Designing a nanobody against the sporulation protein YabP

An exposed protein strand offers backbone groups that need hydrogen-bond partners, flanked by side chains that may be oily or charged. A binder has to suit them all at once. That was the problem posed by this site on YabP, from Eubacteriales. All structures and effects on binding described here came from prediction, and none from experiment.

Target: MVDPKITNEAKASHNLILNNRKKADMTGVTDVDNFNEDYILLHTELGYMEIRGSSLRIVKLDVENKKLSVEGEIAAIIYDDKSAKKATKGFWGK

Starting nanobody: QVQLVESGGGLVQPGGSLRLSCVDSRSSTSYVLMNWYRQAPGKERELVAALVYDRVTSYADSVKGRFTISRDNAKNTVYLQMRDLKPEDTAVYYCNLIPKSTGEATPWGQGTQVTVSS

Here is the predicted structure of the unmutated complex.
């Protein structure tokens, strides 16, 4: 009854277009954790992700629209469900 | 339309310090990503330091603990403070910015030369 919201902000949306393994255009990017020329670590609406490659460079970062573009030699794109995939679902609390 | 000017390079002895500056004299917008790159002779341009909004996101392993990226919004300037310089830090240094208004990386500037030798 209340699930359809006209605003897509309430619904997670992450898309990725990979062109010739040299450019990746993404939506739903919520944070850039760390990066260098070999890897880029991102938070997305669908979880934590990593791009691995060489000569990687972030060429677009539209914070308001959650868009990010990467150029370089892209070897892998990996999503990590850090909470769902761990054998110990218990968070090491404080 | 954004034209970045890097400055502050020079010749220093090993162990010395320099502070590089990157000025965008034409823009009034804030930056969402601020990068310093360097290119040594015969090598590819490499990322040295990155600042996302107000948070540092990375340093190259070779410069961690020695280099500090920062910005001064009042002067619209991005800095790279380099300490304990080594011969392998010799390179042309470039800044590269992503303005909030465009979300697109700026064109490369001319860079500023840093030479570390005794």
């Amino acid at each position: 009854m209340v699930d359809p919201k006209i605003t897509n902000e309430a619904k997670a949306s992450h898309n990725l277009i990979l062109n010739n393994r040299k450019k990746a255009d993404m939506t739903g990017v919520t944070d850039v954790d760390n990066f260098n020329e070999d890897y880029i670590l991102l938070h997305t609406e669908l979880g934590y992700m990593e791009i691995r490659g060489s000569s990687l460079r972030i060429v677009k970062l539209d914070v308001e629209n959650k868009k990010l573009s990467v150029e370089g030699e892209i070897a892998a794109i990996i999503y990590d469900d850090k909470s769902a995939k761990k054998a110990t679902k218990g968070f090491w609390g404080k | 339309q954004v034209q970045l000017v890097e400055s502050g390079g020079g010749l220093v002895q090993p162990g010395g310090s320099l502070r590089l500056s990157c000025v965008d004299s034409r823009s009034s917008t804030s930056y969402v990503l601020m990068n310093w790159y360097r290119q040594a002779p015969g090598k590819e341009r490499e990322l040295v330091a990155a600042l996302v909004y107000d948070r540092v996101t990375s340093y190259a392993d070779s410069v961690k603990g020695r280099f500090t990226i920062s910005r001064d919004n009042a002067k619209n300037t991005v800095y790279l403070q380099m300490r304990d310089l080594k011969p392998e830090d010799t390179a042309v240094y470039y800044c590269n910015l992503i303005p909030k208004s465009t979300g697109e990386a700026t064109p490369w500037g001319q860079g500023t030369q840093v030479t570390v030798s005794s």

Residues are numbered sequentially along each chain, without an antibody numbering scheme, and belong to the nanobody unless marked as the target's. At the start, CDR2 lay against target V32 to F35, and CDR3 ran along target I58 to L61. Each mutant was built from, and compared with, the best design so far.

The first mutant changed I to P at position 98 and G to P at position 103, both in CDR3. I98 had rested on target I58, K60 and L61, and G103 had paired backbones with target L61. It ranked far worse, with no reliable placement. Proline lacks a backbone NH, so it probably disrupted the pairing.

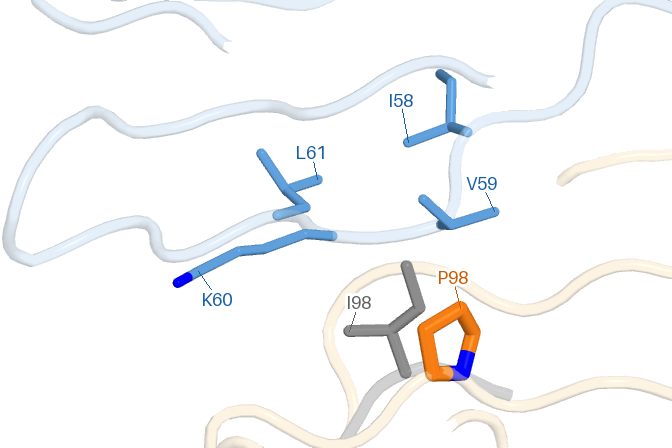
I to P at position 98, overlaid on the earlier pose near target I58 to L61, with old side chains gray, new ones orange and target residues blue. The close-ups each come from a single predicted structure, whose polar contacts are dashed; the discussion ignores those that don't recur across predictions.

Next came V to I at position 52, which touched target V32, and K to R at position 100, which had no steady partner. This ranked better and became the best design so far. I52 also reached target F35 and F91, while R100 formed a salt bridge with target E64. Either fuller packing or the charge pair could have helped.

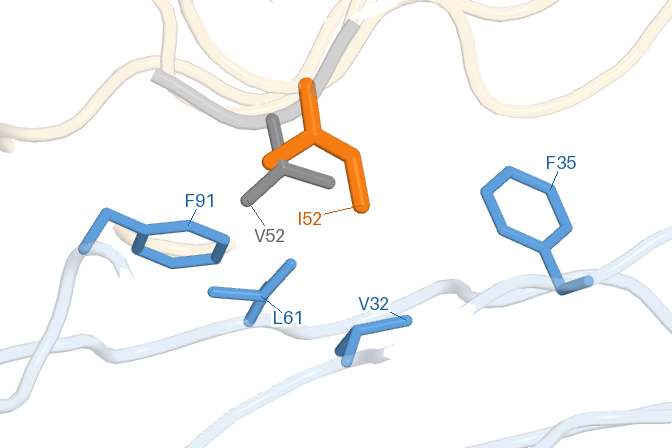
V to I at position 52, with target V32, F35, L61 and F91.

In CDR2, Y to F at position 53 accompanied R to N at position 55. Y53 had touched target F91, and R55 had bonded to target D31 and the neighboring backbone. The ranking hardly moved, and neither change was kept. F53 added target V63, perhaps offsetting N55's loss of contact.

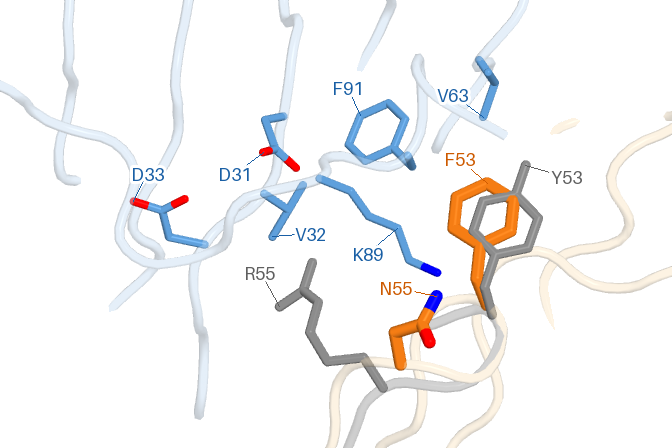
Y to F at position 53 and R to N at position 55, with target D31 to D33, V63 and F91.

Another mutant combined V to R at position 56, previously without a steady contact, and A to I at position 105, whose backbone paired with target V59. It ranked better, and both changes were carried forward. R56 took over R55's bonds to target D31 and the V32 backbone, and lay against target D33. I105 kept the pairing. A better-placed arginine or a larger hydrophobic side chain may have been responsible.

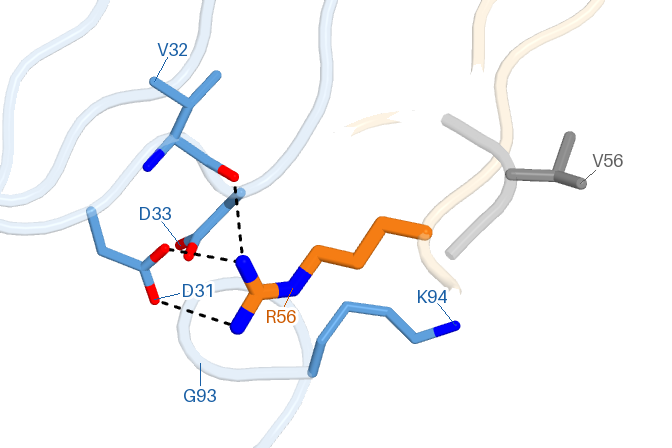
V to R at position 56, with target D31, V32 and D33.

S to N at position 58 was then tried with G to N at position 103. The old residues bonded to the backbone of target F35 and L61, respectively. The result ranked far worse. N58 added a hydrogen bond to target N34, but N103 lost the pairing and E104 lost its salt bridge to target K60, suggesting that CDR3 had slipped.

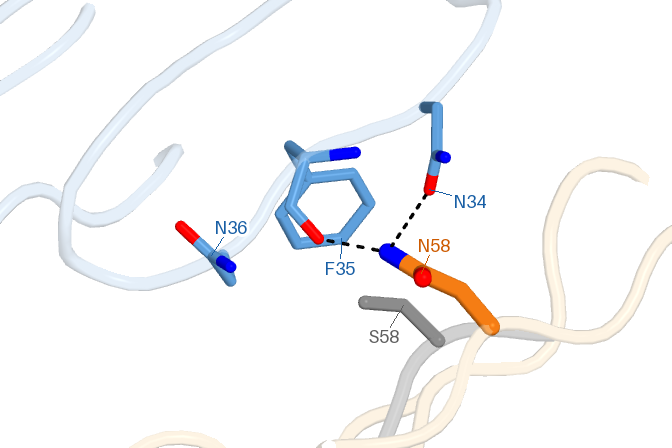
S to N at position 58, with target N34, F35 and N36.

G to N at position 103, the partner of target L61, was also combined with S to T at position 30, a CDR1 site lacking steady contacts. This ranked far worse and gave no dependable complex. The shared N103 was the likelier cause, at least in this version of the loop.

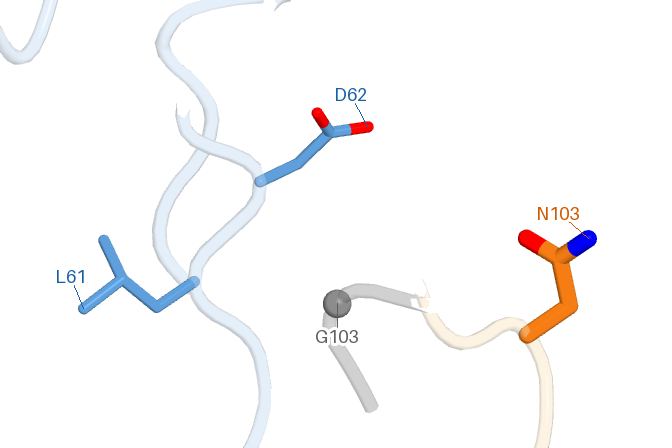
G to N at position 103, overlaid on the earlier pose near target L61 and D62.

The following mutant had L to F at position 33, which sat on target F35 and I58, and R to Y at position 56, the partner of target D31. It ranked worse. F33 kept both neighbors, but I98 left target I58, possibly through crowding. Y56 made no lasting contact, and R55 resumed the salt bridge.

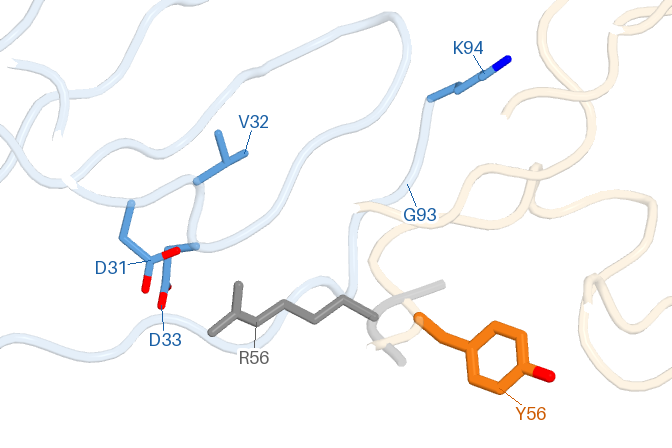
R to Y at position 56, with target D31, V32 and D33.

Four changes came together: L to I at position 33, N to H at position 35, A to E at position 50 and E to H at position 104. L33 and A50 had packed against target F35, N35 had grazed it, and E104 had paired with target K60. The mutant ranked far worse, with no trustworthy pose. Burying a charge against phenylalanine was one plausible cause.

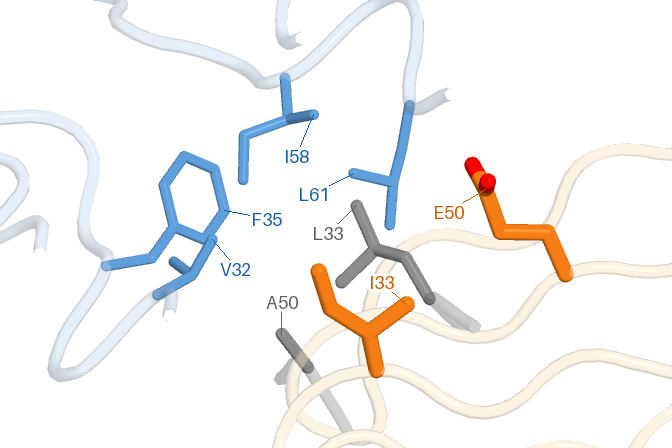
L to I at position 33 and A to E at position 50, with target V32, F35, I58 and L61.

L to F at position 33, over target F35 and I58, returned alongside E to Y at position 104, opposite target K60. The pair ranked worse. F33 held the same contacts, while Y104 replaced the salt bridge with a hydrogen bond and packing. The lost charge or the extra bulk could have been the cost.

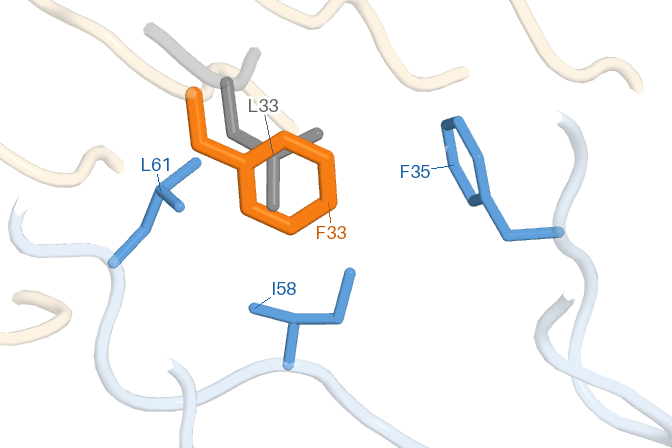
L to F at position 33, with target F35, I58 and L61.

S to L at position 58 and G to K at position 103 replaced the residues bonded to the backbone of target F35 and L61. A far worse ranking followed. L58 leaned on target N34 and F35 without the hydrogen bond, and K103's backbone bonded to target K60 instead, hinting at a displaced loop.

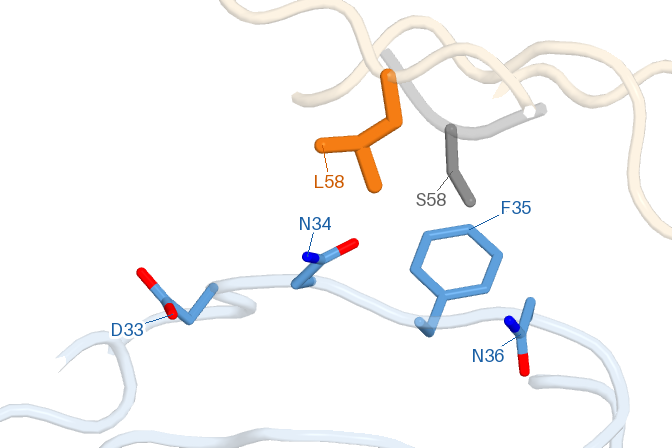
S to L at position 58, with target D33 to N36.

One mutant carried L to M at position 33, I to V at position 52, Y to G at position 53 and I to F at position 105. The old residues had covered target F35 and I58, V32 to F35, L61, and V59, respectively. It ranked far worse. The nanobody shifted, M33 lost target F35, G53 touched little, and F105 lost its backbone pairing, so the damage was probably shared.

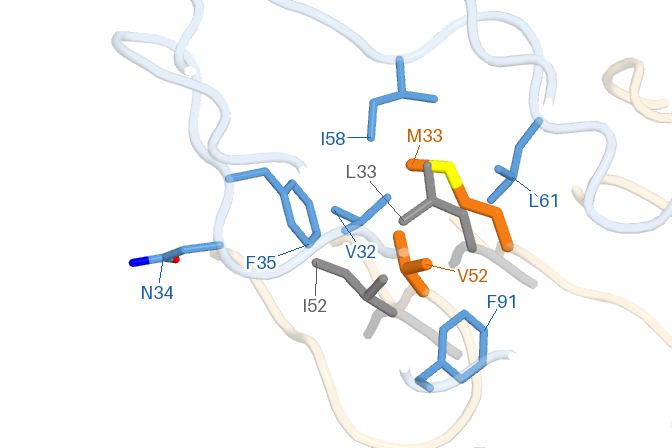
L to M at position 33 and I to V at position 52, with target V32, F35, I58 and L61.

S to W at position 58 and G to Y at position 103 put rings at the sites bonded to target F35 and L61. This ranked far worse. Y103 kept the pairing and touched target D62, whereas W58 exchanged its hydrogen bond for contact with target N36. Tryptophan may have been too large there.

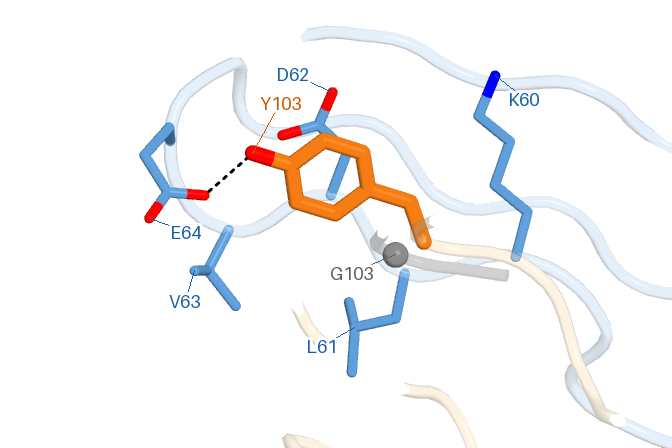
G to Y at position 103, with target K60 to E64.

Then came L to N at position 33, T to N at position 57, I to L at position 98 and E to H at position 104. L33 and I98 had shared target I58, T57 had brushed target N34, and E104 had paired with target K60. The design ranked far worse and found no clear pose. A polar amide probably suited the oily patch poorly, though no change was isolated.

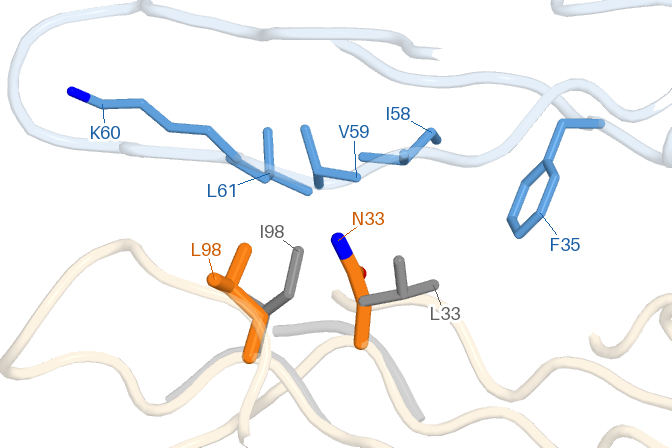
L to N at position 33 and I to L at position 98, overlaid on the earlier pose near target F35 and I58 to L61.

A further mutant joined T to H at position 57 and S to T at position 58, beside target N34 and F35, with G to L at position 103 and E to L at position 104, which engaged target L61 and K60. It ranked far worse. With the placement uncertain, no contacts could explain why.

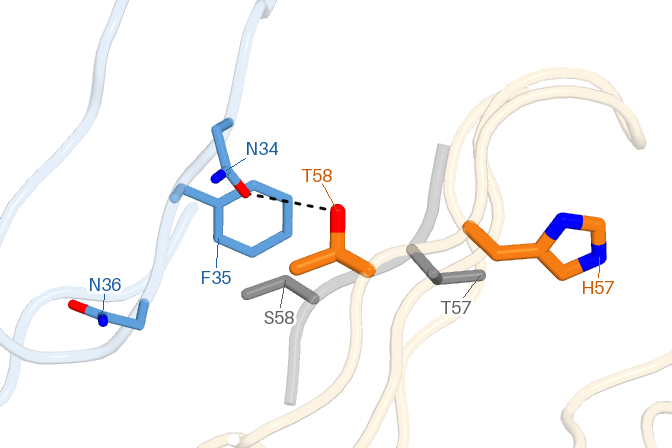
T to H at position 57 and S to T at position 58, with target N34 to N36.

R to N at position 56, the partner of target D31, was paired with S to N at position 58, bonded to target F35. The mutant ranked about level and was not kept. Both asparagines held their hydrogen bonds to the target backbone, suggesting that the D31 salt bridge was dispensable.

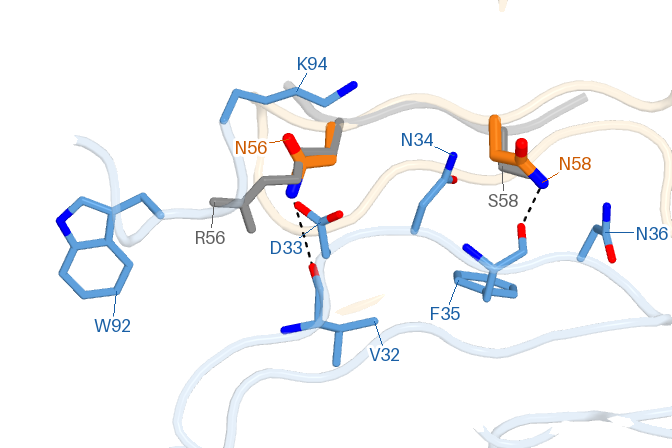
R to N at position 56 and S to N at position 58, with target V32 to N36.

S to I at position 58 and G to W at position 103 again altered the partners of target F35 and L61. The ranking was essentially unchanged, and the best design so far stood. I58 lay on target N34 and F35, while W103 kept the pairing and spread across target L61 to E64. That packing may have compensated for the bonds lost at positions 58 and 104.

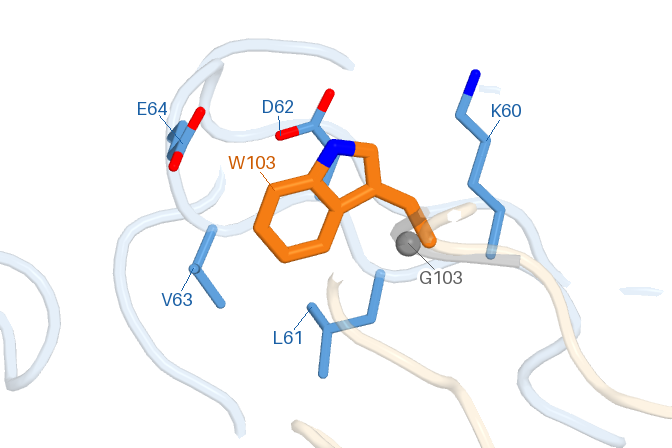
G to W at position 103, with target K60 to E64.

I to T at position 52, which touched target V32, N34 and F35, came with E to R at position 104, opposite target K60. This ranked far worse, leaving no credible pose. Repulsion between arginine and lysine, or poorer hydrophobic packing, could account for it.

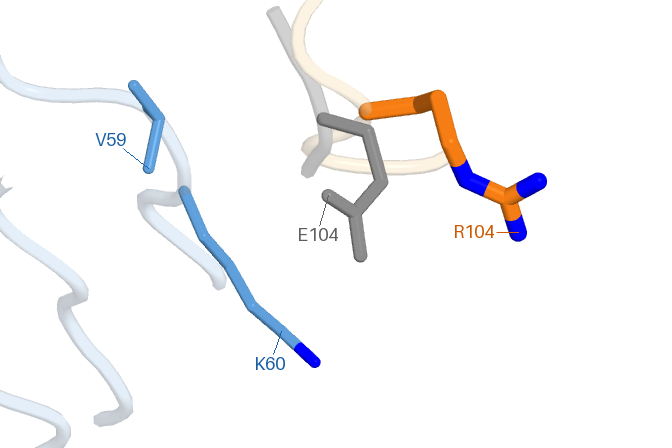
E to R at position 104, overlaid on the earlier pose near target V59 and K60.

Another set comprised Y to V at position 53, S to N at position 58, P to A at position 99 and G to N at position 103. Y53 and G103 had contacted target L61, S58 had bonded to target F35, and P99 had no steady partner. It ranked better, and all four were kept. V53 touched target W92, N58 added a bond to target N34, and N103 retained the pairing while bonding to target D62. The same two asparagines had ranked far worse alone, so V53, A99 or both made the difference. Although A99 made no steady contact, removing proline may have let CDR3 accommodate N103.

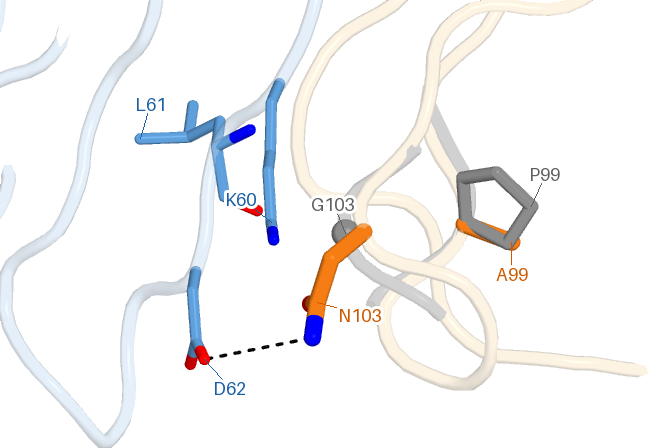
P to A at position 99 and G to N at position 103, with target K60, L61 and D62.

That mutant was the best overall, ranking far better than the start, with a confidently predicted interface.

Final nanobody: QVQLVESGGGLVQPGGSLRLSCVDSRSSTSYVLMNWYRQAPGKERELVAALIVDRRTNYADSVKGRFTISRDNAKNTVYLQMRDLKPEDTAVYYCNLIARSTNEITPWGQGTQVTVSS

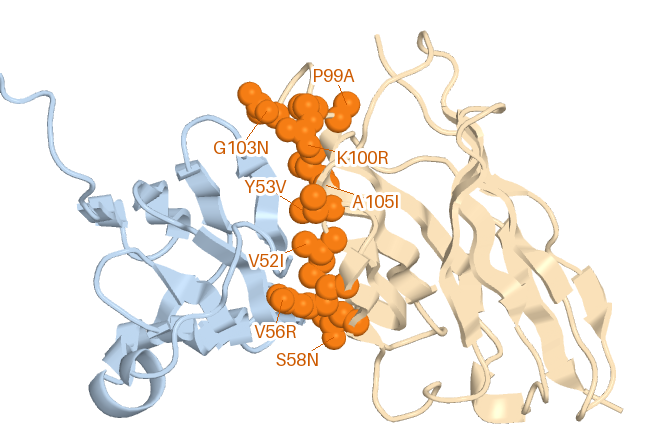
The final complex, with the target pale blue, the nanobody pale orange and changed side chains as orange spheres.

The predictions favor a binder whose positions 103 and 105 pair backbones with target L61 and V59, and whose hydrophobic L33, A50, I52 and I98 cover the patch around target V32, F35, I58 and L61. Around that core, they favor hydrogen bonds to the target backbone from positions 56 and 58, and arginines near target D31 and E64, although the D31 charge pair seemed optional. Asparagine at 103 was favored only alongside V53 and A99.

They disfavor proline in the paired part of CDR3, polar or charged groups on the oily patch, an aromatic ring at 33, and replacing E104, especially with a positive charge beside target K60. Because changes always came in groups, these preferences remain inferences.